Engineer: The site on our target, chromosomal protein MC1 from the DPANN group, has a tryptophan in a proline-rich loop, with lysine- and arginine-rich helices nearby.

The target is MVKKFYIIRSGKNPKNSKDTEHVFTGASPRQAALKAAKRGYTNFMFRERGRRNSDGTVTIHVFKGSWKLVKYPRENKPSWLPDKIRMPVVKKVQTARVEEI

The starting nanobody is QVQLVESGGGSVQAGGSLRLSCAASGSILRNYFVAWFRQAPGKGREGVAVIIDKPYYADAVKGRFTISQDNAKNTLYLQMNSLKPEDTAMYYCAAIDVGYSRYGIPRPRSFDYWGQGTQVTVSS

Backbone model:
Amino acid sequence: MVKKFYIIRSGKNPKNSKDTEHVFTGASPRQAALKAAKRGYTNFMFRERGRRNSDGTVTIHVFKGSWKLVKYPRENKPSWLPDKIRMPVVKKVQTARVEEI
Amino acid sequence: QVQLVESGGGSVQAGGSLRLSCAASGSILRNYFVAWFRQAPGKGREGVAVIIDKPYYADAVKGRFTISQDNAKNTLYLQMNSLKPEDTAMYYCAAIDVGYSRYGIPRPRSFDYWGQGTQVTVSS
């Protein structure tokens, strides 16, 4: 599985955002976002490094992240863990297309 | 590239203490969940401790072992106190990607990366 690099963007809105030095890896935006959430990012956005849309724009993925109590799937739950565990979770807020990177 | 290297194993008499270290490459401790496993001779590999939102422990070690991590040094620790002969085992650290953790913590075959192990021997 090929892991991609997602560059965190600073700014209030996708269209005014700029690259930072912070990068997360993942096979998908969601997997990279989960790593950001694990590290404590709560409101963030990023772009895939080296990727442009056919119209020349770049897609910015906007997420919310948190640690929430979730039910561990029973078929995979070991006996010494509780039924519910606080885990990183993410919600995609939007995607946006921007001209500048 | 994920690399995990255990150290700190050795021989000790019952009642003694040891501190195991797991040195991780890059940002593994920040981006993965990392856990301690052990395997005694003739037995399967079993989970010992993991940090998720907080530490969790197998019943056999609860109250005696403490897991901690130092993100600045990219190192996971296992402080083992009040050691018993039944704690004798090869101890491993292992890492699982956050995106897959809901499906596999702490099942050994769900972990993608493993250290070489460090031997702990507790004599009576």
């Amino acid at each position: 599985m090929v892991k991609k690099f997602y560059i965190i963007r600073s700014g209030k809105n996708p269209k005014n955002s700029k690259d930072t030095e912070h990068v997360f890896t993942g096979a998908s935006p969601r997997q990279a976002a989960l790593k950001a959430a694990k590290r404590g990012y709560t409101n963030f956005m990023f772009r895939e490094r080296g990727r442009r849309n056919s119209d020349g724009t770049v897609t910015i993925h906007v997420f919310k992240g948190s640690w929430k109590l979730v039910k561990y799937p029973r078929e995979n739950k070991p006996s010494w863990l509780p039924d519910k565990i606080r885990m990183p979770v993410v919600k995609k807020v939007q995607t946006a297309r921007v001209e500048e990177i | 590239q994920v690399q995990l290297v255990e150290s700190g194993g050795g021989s000790v008499q019952a009642g003694g203490s040891l501190r195991l270290s797991c040195a991780a490459s890059g940002s593994i401790l920040r981006n993965y969940f990392v856990a301690w496993f052990r395997q005694a001779p003739g037995k399967g590999r079993e989970g010992v401790a993991v940090i998720i939102d907080k530490p969790y422990y197998a019943d056999a070690v609860k109250g005696r072992f403490t897991i901690s991590q130092d993100n600045a040094k990219n190192t996971l620790y296992l402080q083992m106190n009040s050691l018993k002969p039944e704690d004798t085992a090869m101890y491993y650290c292992a890492a699982i990607d956050v995106g897959y953790s809901r499906y596999g913590i702490p099942r050994p075959r769900s972990f993608d990366y493993w250290g070489q192990g460090t031997q702990v021997t507790v004599s009576s």

Analyst: All structures and outcomes here are computed, and none has been tested experimentally. Numbering is sequential along each chain, without an antibody scheme.

Engineer: What does V50K+I105V do to binding?

Analyst: Negative, and strongly so, in the prediction. In the baseline, binder Val50 in CDR2 rests against target Trp80, while Ile105 in CDR3 touches target Tyr72 and makes a backbone hydrogen bond with it. The candidate has no reliable pose, so neither replacement can be singled out.

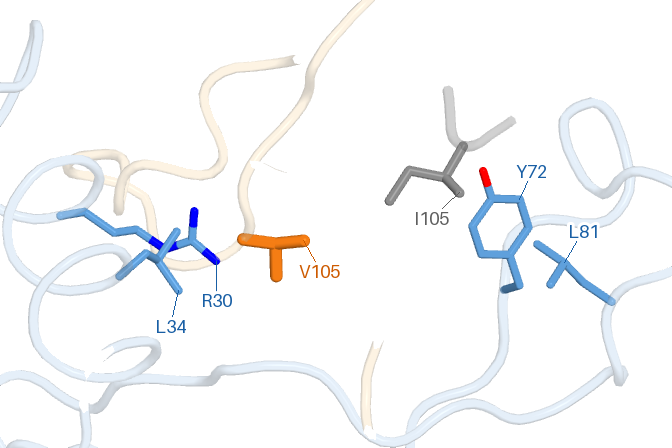
I105V overlaid on the earlier pose near target Tyr72 and Leu81, with the old side chain gray, the new orange and target residues blue. Each close-up shows one of several predicted models, with close polar atoms joined by dashes; the discussion ignores those that don't recur across predictions.

Engineer: How does R30D+Y56L change engagement?

Analyst: It weakens predicted engagement. In CDR1, Asp30 trades a like-charge approach to target Arg39 for a salt bridge. But CDR2's Tyr56 spans target Trp80, Leu81, Pro82 and Ile85, whereas leucine reaches only Pro82, and the pose shifts. The lost coverage may outweigh the charge pairing.

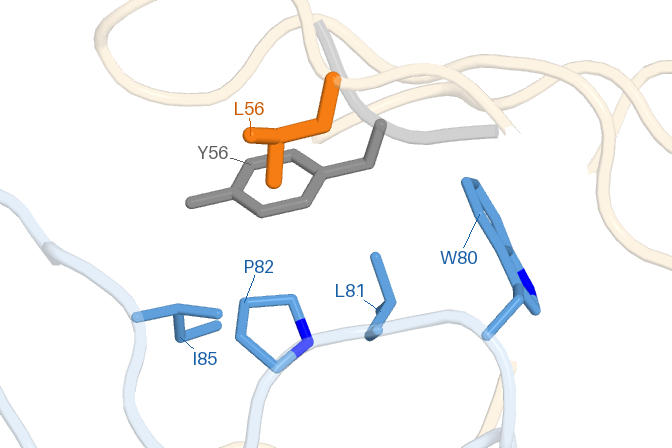
Y56L beside target Trp80, Leu81, Pro82 and Ile85.

Engineer: How would you describe the impact of D97Y+Y100W?

Analyst: Negative, the prediction says. In CDR3, Trp100 gains contact with target Met87, where tyrosine only grazes Gln31. However, Tyr97 gives up the aspartate's salt bridges to target Lys3 and Lys35, probably the greater cost.

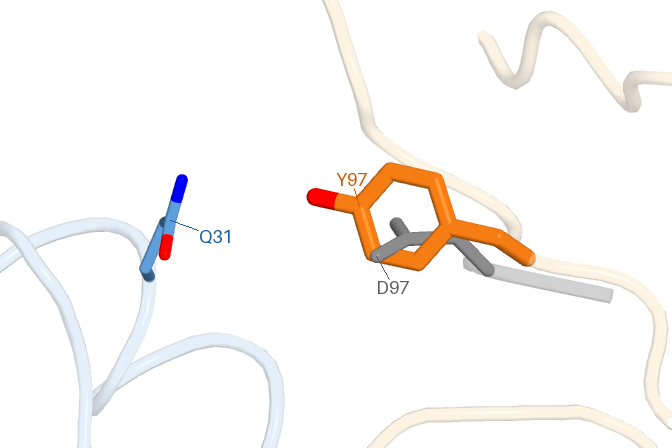
D97Y near target Gln31, with the old binder overlaid on the new pose.

Engineer: Sort L29D: stronger binder, weaker binder or no change?

Analyst: Essentially no predicted change. This CDR1 position keeps its backbone hydrogen bond to target Lys38 and adds a salt bridge to Arg39. Binder Arg30 loses its own bond to Lys38, perhaps cancelling the gain. The baseline stays.

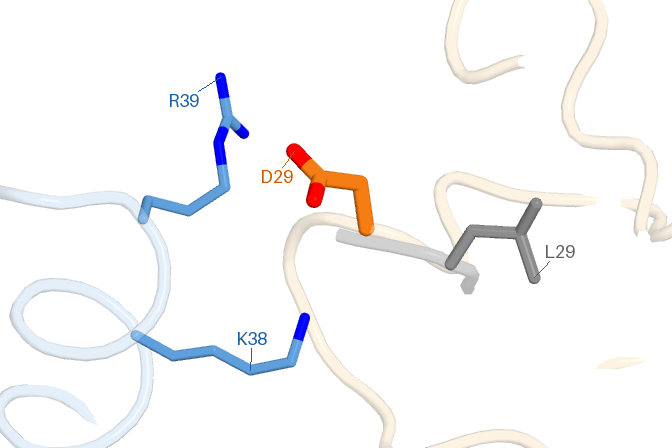
L29D beside target Lys38 and Arg39.

Engineer: Is N31D favourable?

Analyst: Yes, it is predicted to be. CDR1's Asn31 only skims the target, while Asp31 settles against target Phe24 and Lys35 and forms a salt bridge with Arg39. A similar shape with a negative charge seems to suit these basic surroundings. This becomes the baseline.

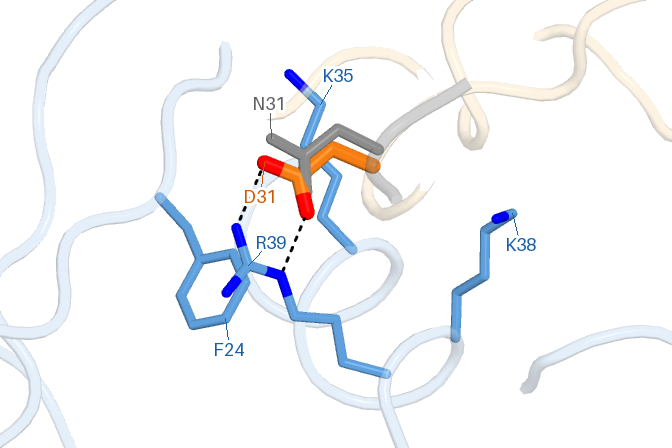
N31D among target Phe24, Lys35, Lys38 and Arg39.

Engineer: What's the effect of Y57K+D97W?

Analyst: Negative, as modelled. CDR2 position 57 hardly meets target Trp80 either way. Trp97 leans on target Gln31 but forfeits the salt bridges to Lys3 and Lys35, and binder Asp31 loses its bridge to Arg39. Again, a ring seems a poor substitute for that acid.

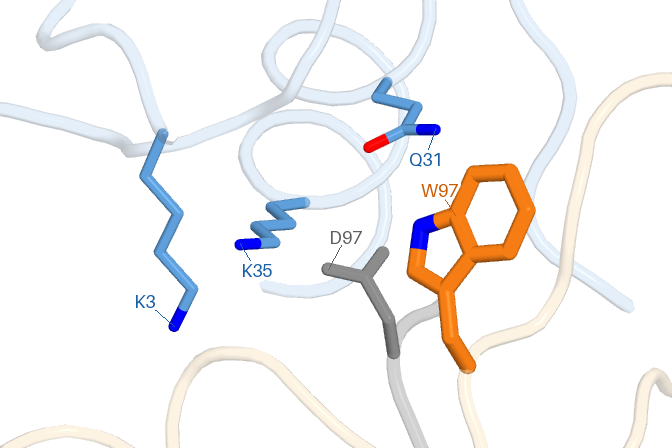
D97W near target Lys3, Gln31 and Lys35.

Engineer: What does R102L+D112E do to engagement?

Analyst: It strengthens computed engagement. In CDR3, Leu102 nestles against target Tyr72, Ile85 and Met87, a hydrophobic patch that the arginine only brushes. Asp112 has no lasting contact, but the longer glutamate reaches target Lys3, while binder Tyr32 loses its hydrogen bond there. Either replacement could be responsible, and both join the baseline.

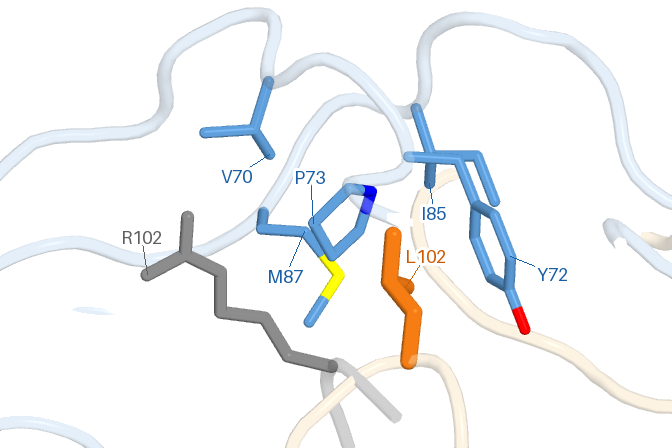
R102L among target Val70, Tyr72, Pro73, Ile85 and Met87.

Engineer: And the impact of F33D+D59T?

Analyst: Strongly negative, by prediction. CDR1's Phe33 lies against target Lys38, Trp67, Met87 and Pro88, whereas aspartate offers only a salt bridge to Lys38. In CDR2, Thr59 loses a faint contact with target Ser79 and Trp80. I suspect that stripping the ring from a largely nonpolar surface matters more.

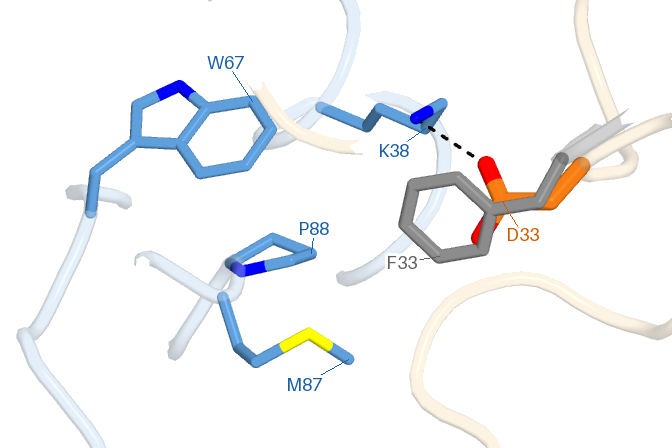
F33D beside target Lys38, Trp67, Met87 and Pro88.

Engineer: Which bin for R30E+L102R?

Analyst: No real change in predicted binding, so the baseline stays. Glu30 keeps the backbone bond to target Lys38 and removes the like-charge approach to Arg39. Arg102 abandons the hydrophobic patch and comes near the target's own Arg30. The effects may offset each other, or leucine may matter less than its contacts suggest.

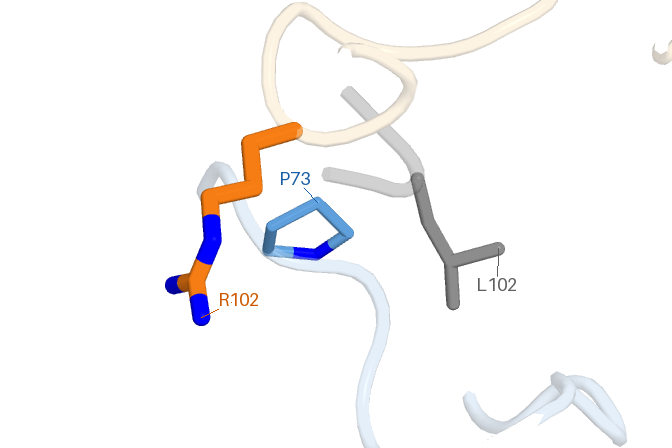
L102R near target Pro73, with the old binder overlaid on the new pose.

Engineer: Is R30I+L102W a favourable change?

Analyst: No, it is modelled as unfavourable. Ile30 preserves contact with target Lys38 and Arg39. Trp102 hydrogen-bonds to the backbone of target Lys71 and touches Pro73, but leaves Tyr72, Ile85 and Met87. The ring may fit that patch poorly, though its effect isn't isolated.

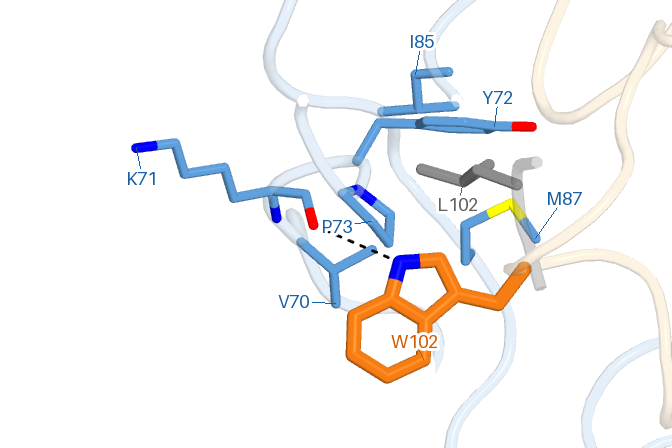
L102W among target Val70, Lys71, Tyr72, Pro73, Ile85 and Met87.

Engineer: The effect of D31N?

Analyst: Negative, with a large predicted drop. Asn31 still touches target Lys35 but loses Phe24 and the salt bridge to Arg39. Neighbouring binder Tyr32 also loses its hydrogen bonds to target Lys35 and Lys38. This lone reversal suggests that the charge helps seat CDR1.

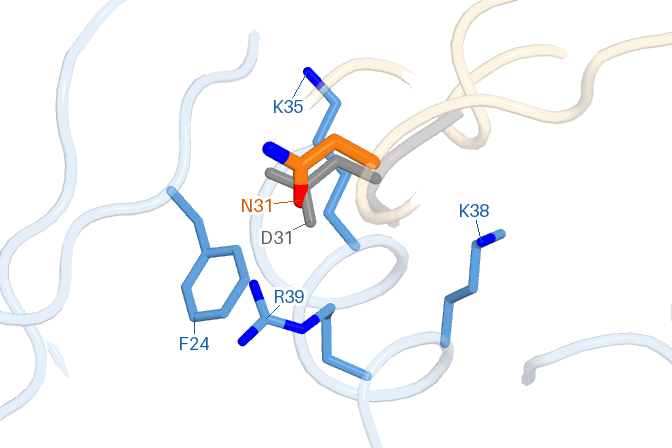
D31N among target Phe24, Lys35, Lys38 and Arg39.

Engineer: How does S27R+R30L alter engagement?

Analyst: It leaves predicted engagement about the same. In CDR1, Leu30 keeps the contacts with target Lys38 and Arg39 without the positive charge. Arg27, replacing a serine that scarcely touches, bonds to the backbone of target Val23 but brings positive charge back near Arg39. The repulsion may simply move. Neither is kept.

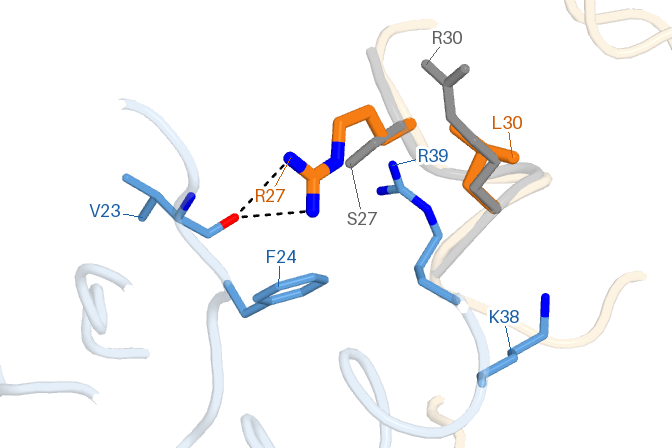
S27R+R30L near target Val23, Phe24, Lys38 and Arg39.

Engineer: Describe the impact of G99E+Y103R.

Analyst: Positive, according to the prediction. In CDR3, Gly99 makes only glancing contact, whereas glutamate forms a salt bridge with target Arg30, hydrogen-bonds to Gln31 and lies along Leu34. Binder Tyr100 gains a bond to Gln31 too. Position 103 touches target Pro73 either way. Glu99 looks the likelier contributor, but the pair enters the baseline together.

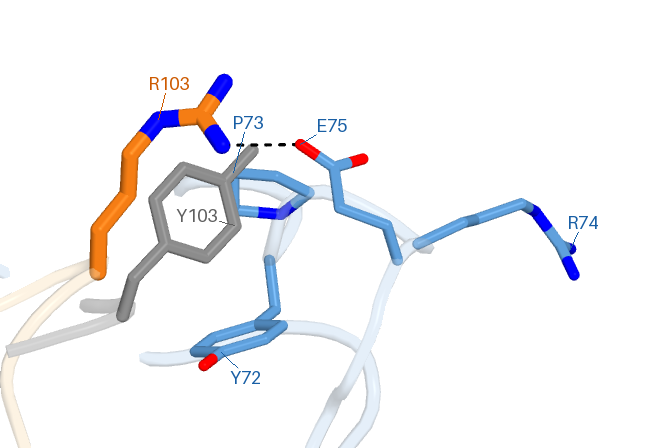
Y103R beside target Tyr72, Pro73, Arg74 and Glu75.

Engineer: Is A58M a stronger binder, a weaker one or no change?

Analyst: No appreciable change is predicted. Alanine at this CDR2 position already meets target Trp80, and the longer methionine finds no new partner. Alanine stays.

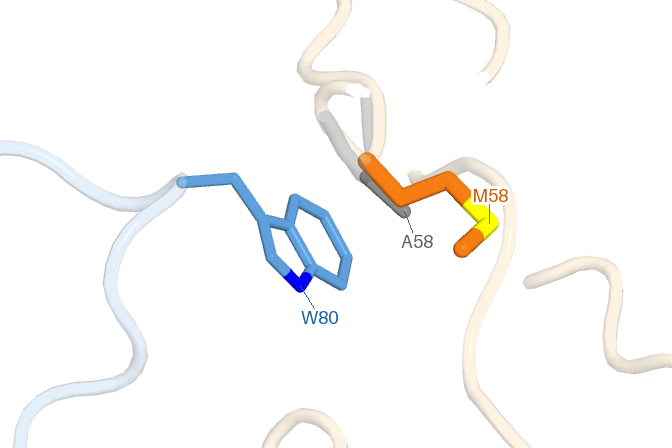
A58M beside target Trp80.

Engineer: Is L29I+S101A favourable?

Analyst: It comes out neutral in the prediction. Ile29 drops the backbone bond to target Lys38 for a faint touch, and CDR3 position 101 only grazes target Met87 as serine or alanine. Both appear peripheral, and the baseline holds.

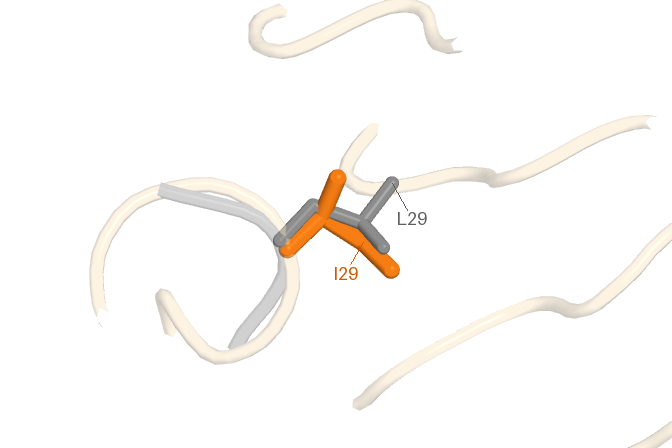
L29I, with no target residue close enough to draw.

Engineer: What's the effect of Y32M+P106T?

Analyst: Negative, as computed. In CDR1, Met32 keeps the backbone bond to target Lys38 but loses tyrosine's packing and hydrogen bond with Lys35. In CDR3, Thr106 retains target Pro78 but swaps Trp80 for Leu81, and lacks proline's rigidity. Either loss could explain it.

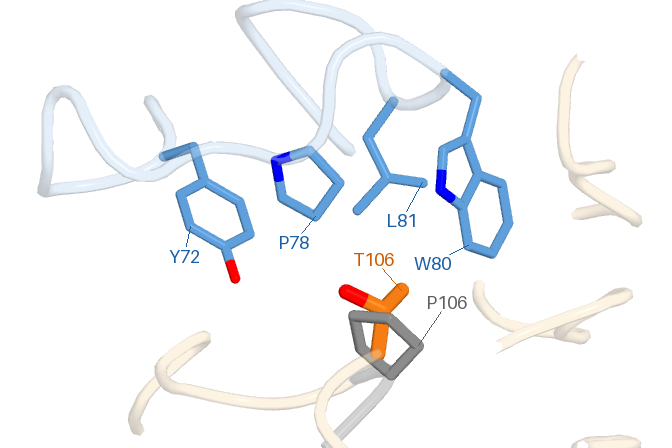
P106T among target Tyr72, Pro78, Trp80 and Leu81.

Engineer: Which design is best overall?

Analyst: The one carrying N31D+G99E+R102L+Y103R+D112E. It has a confident modelled interface and is predicted to bind far better than the start.

Its sequence is QVQLVESGGGSVQAGGSLRLSCAASGSILRDYFVAWFRQAPGKGREGVAVIIDKPYYADAVKGRFTISQDNAKNTLYLQMNSLKPEDTAMYYCAAIDVEYSLRGIPRPRSFEYWGQGTQVTVSS

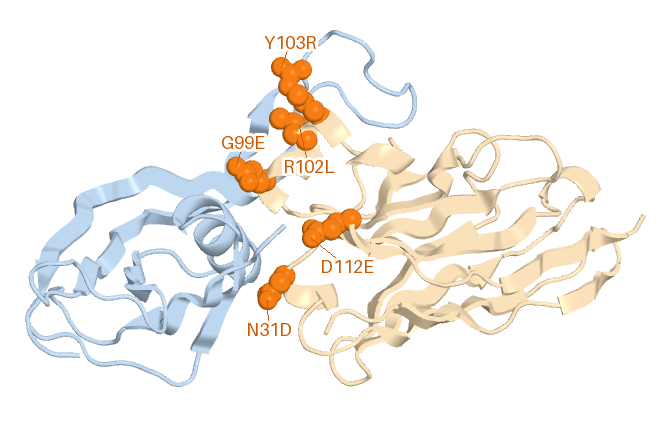
The final complex, with the target pale blue, the binder pale orange and side chains that differ from the start as orange spheres.

Engineer: So what does this target want from a binder?

Analyst: The predictions favour acids facing its basic residues. The firmest case is binder Asp31 at target Arg39. With less certainty, they favour Asp97 at target Lys3 and Lys35, Glu99 at target Arg30 and Glu112 at target Lys3.

They also favour keeping rings and nonpolar side chains against the target's packing surfaces, although this evidence comes from paired replacements. Binder Phe33 covers target Trp67, Met87 and Pro88, while Val50, Tyr56 and Pro106 surround target Trp80. Binder Tyr32 holds target Lys35, and Leu102 fits by target Tyr72 and Met87. Binder positions 29, 30, 58 and 101 look more tolerant.

The predictions argue against neutralising Asp31, putting aromatics at 97, placing charge at 33 or 50, or gaining a salt bridge at the price of broad hydrophobic contact.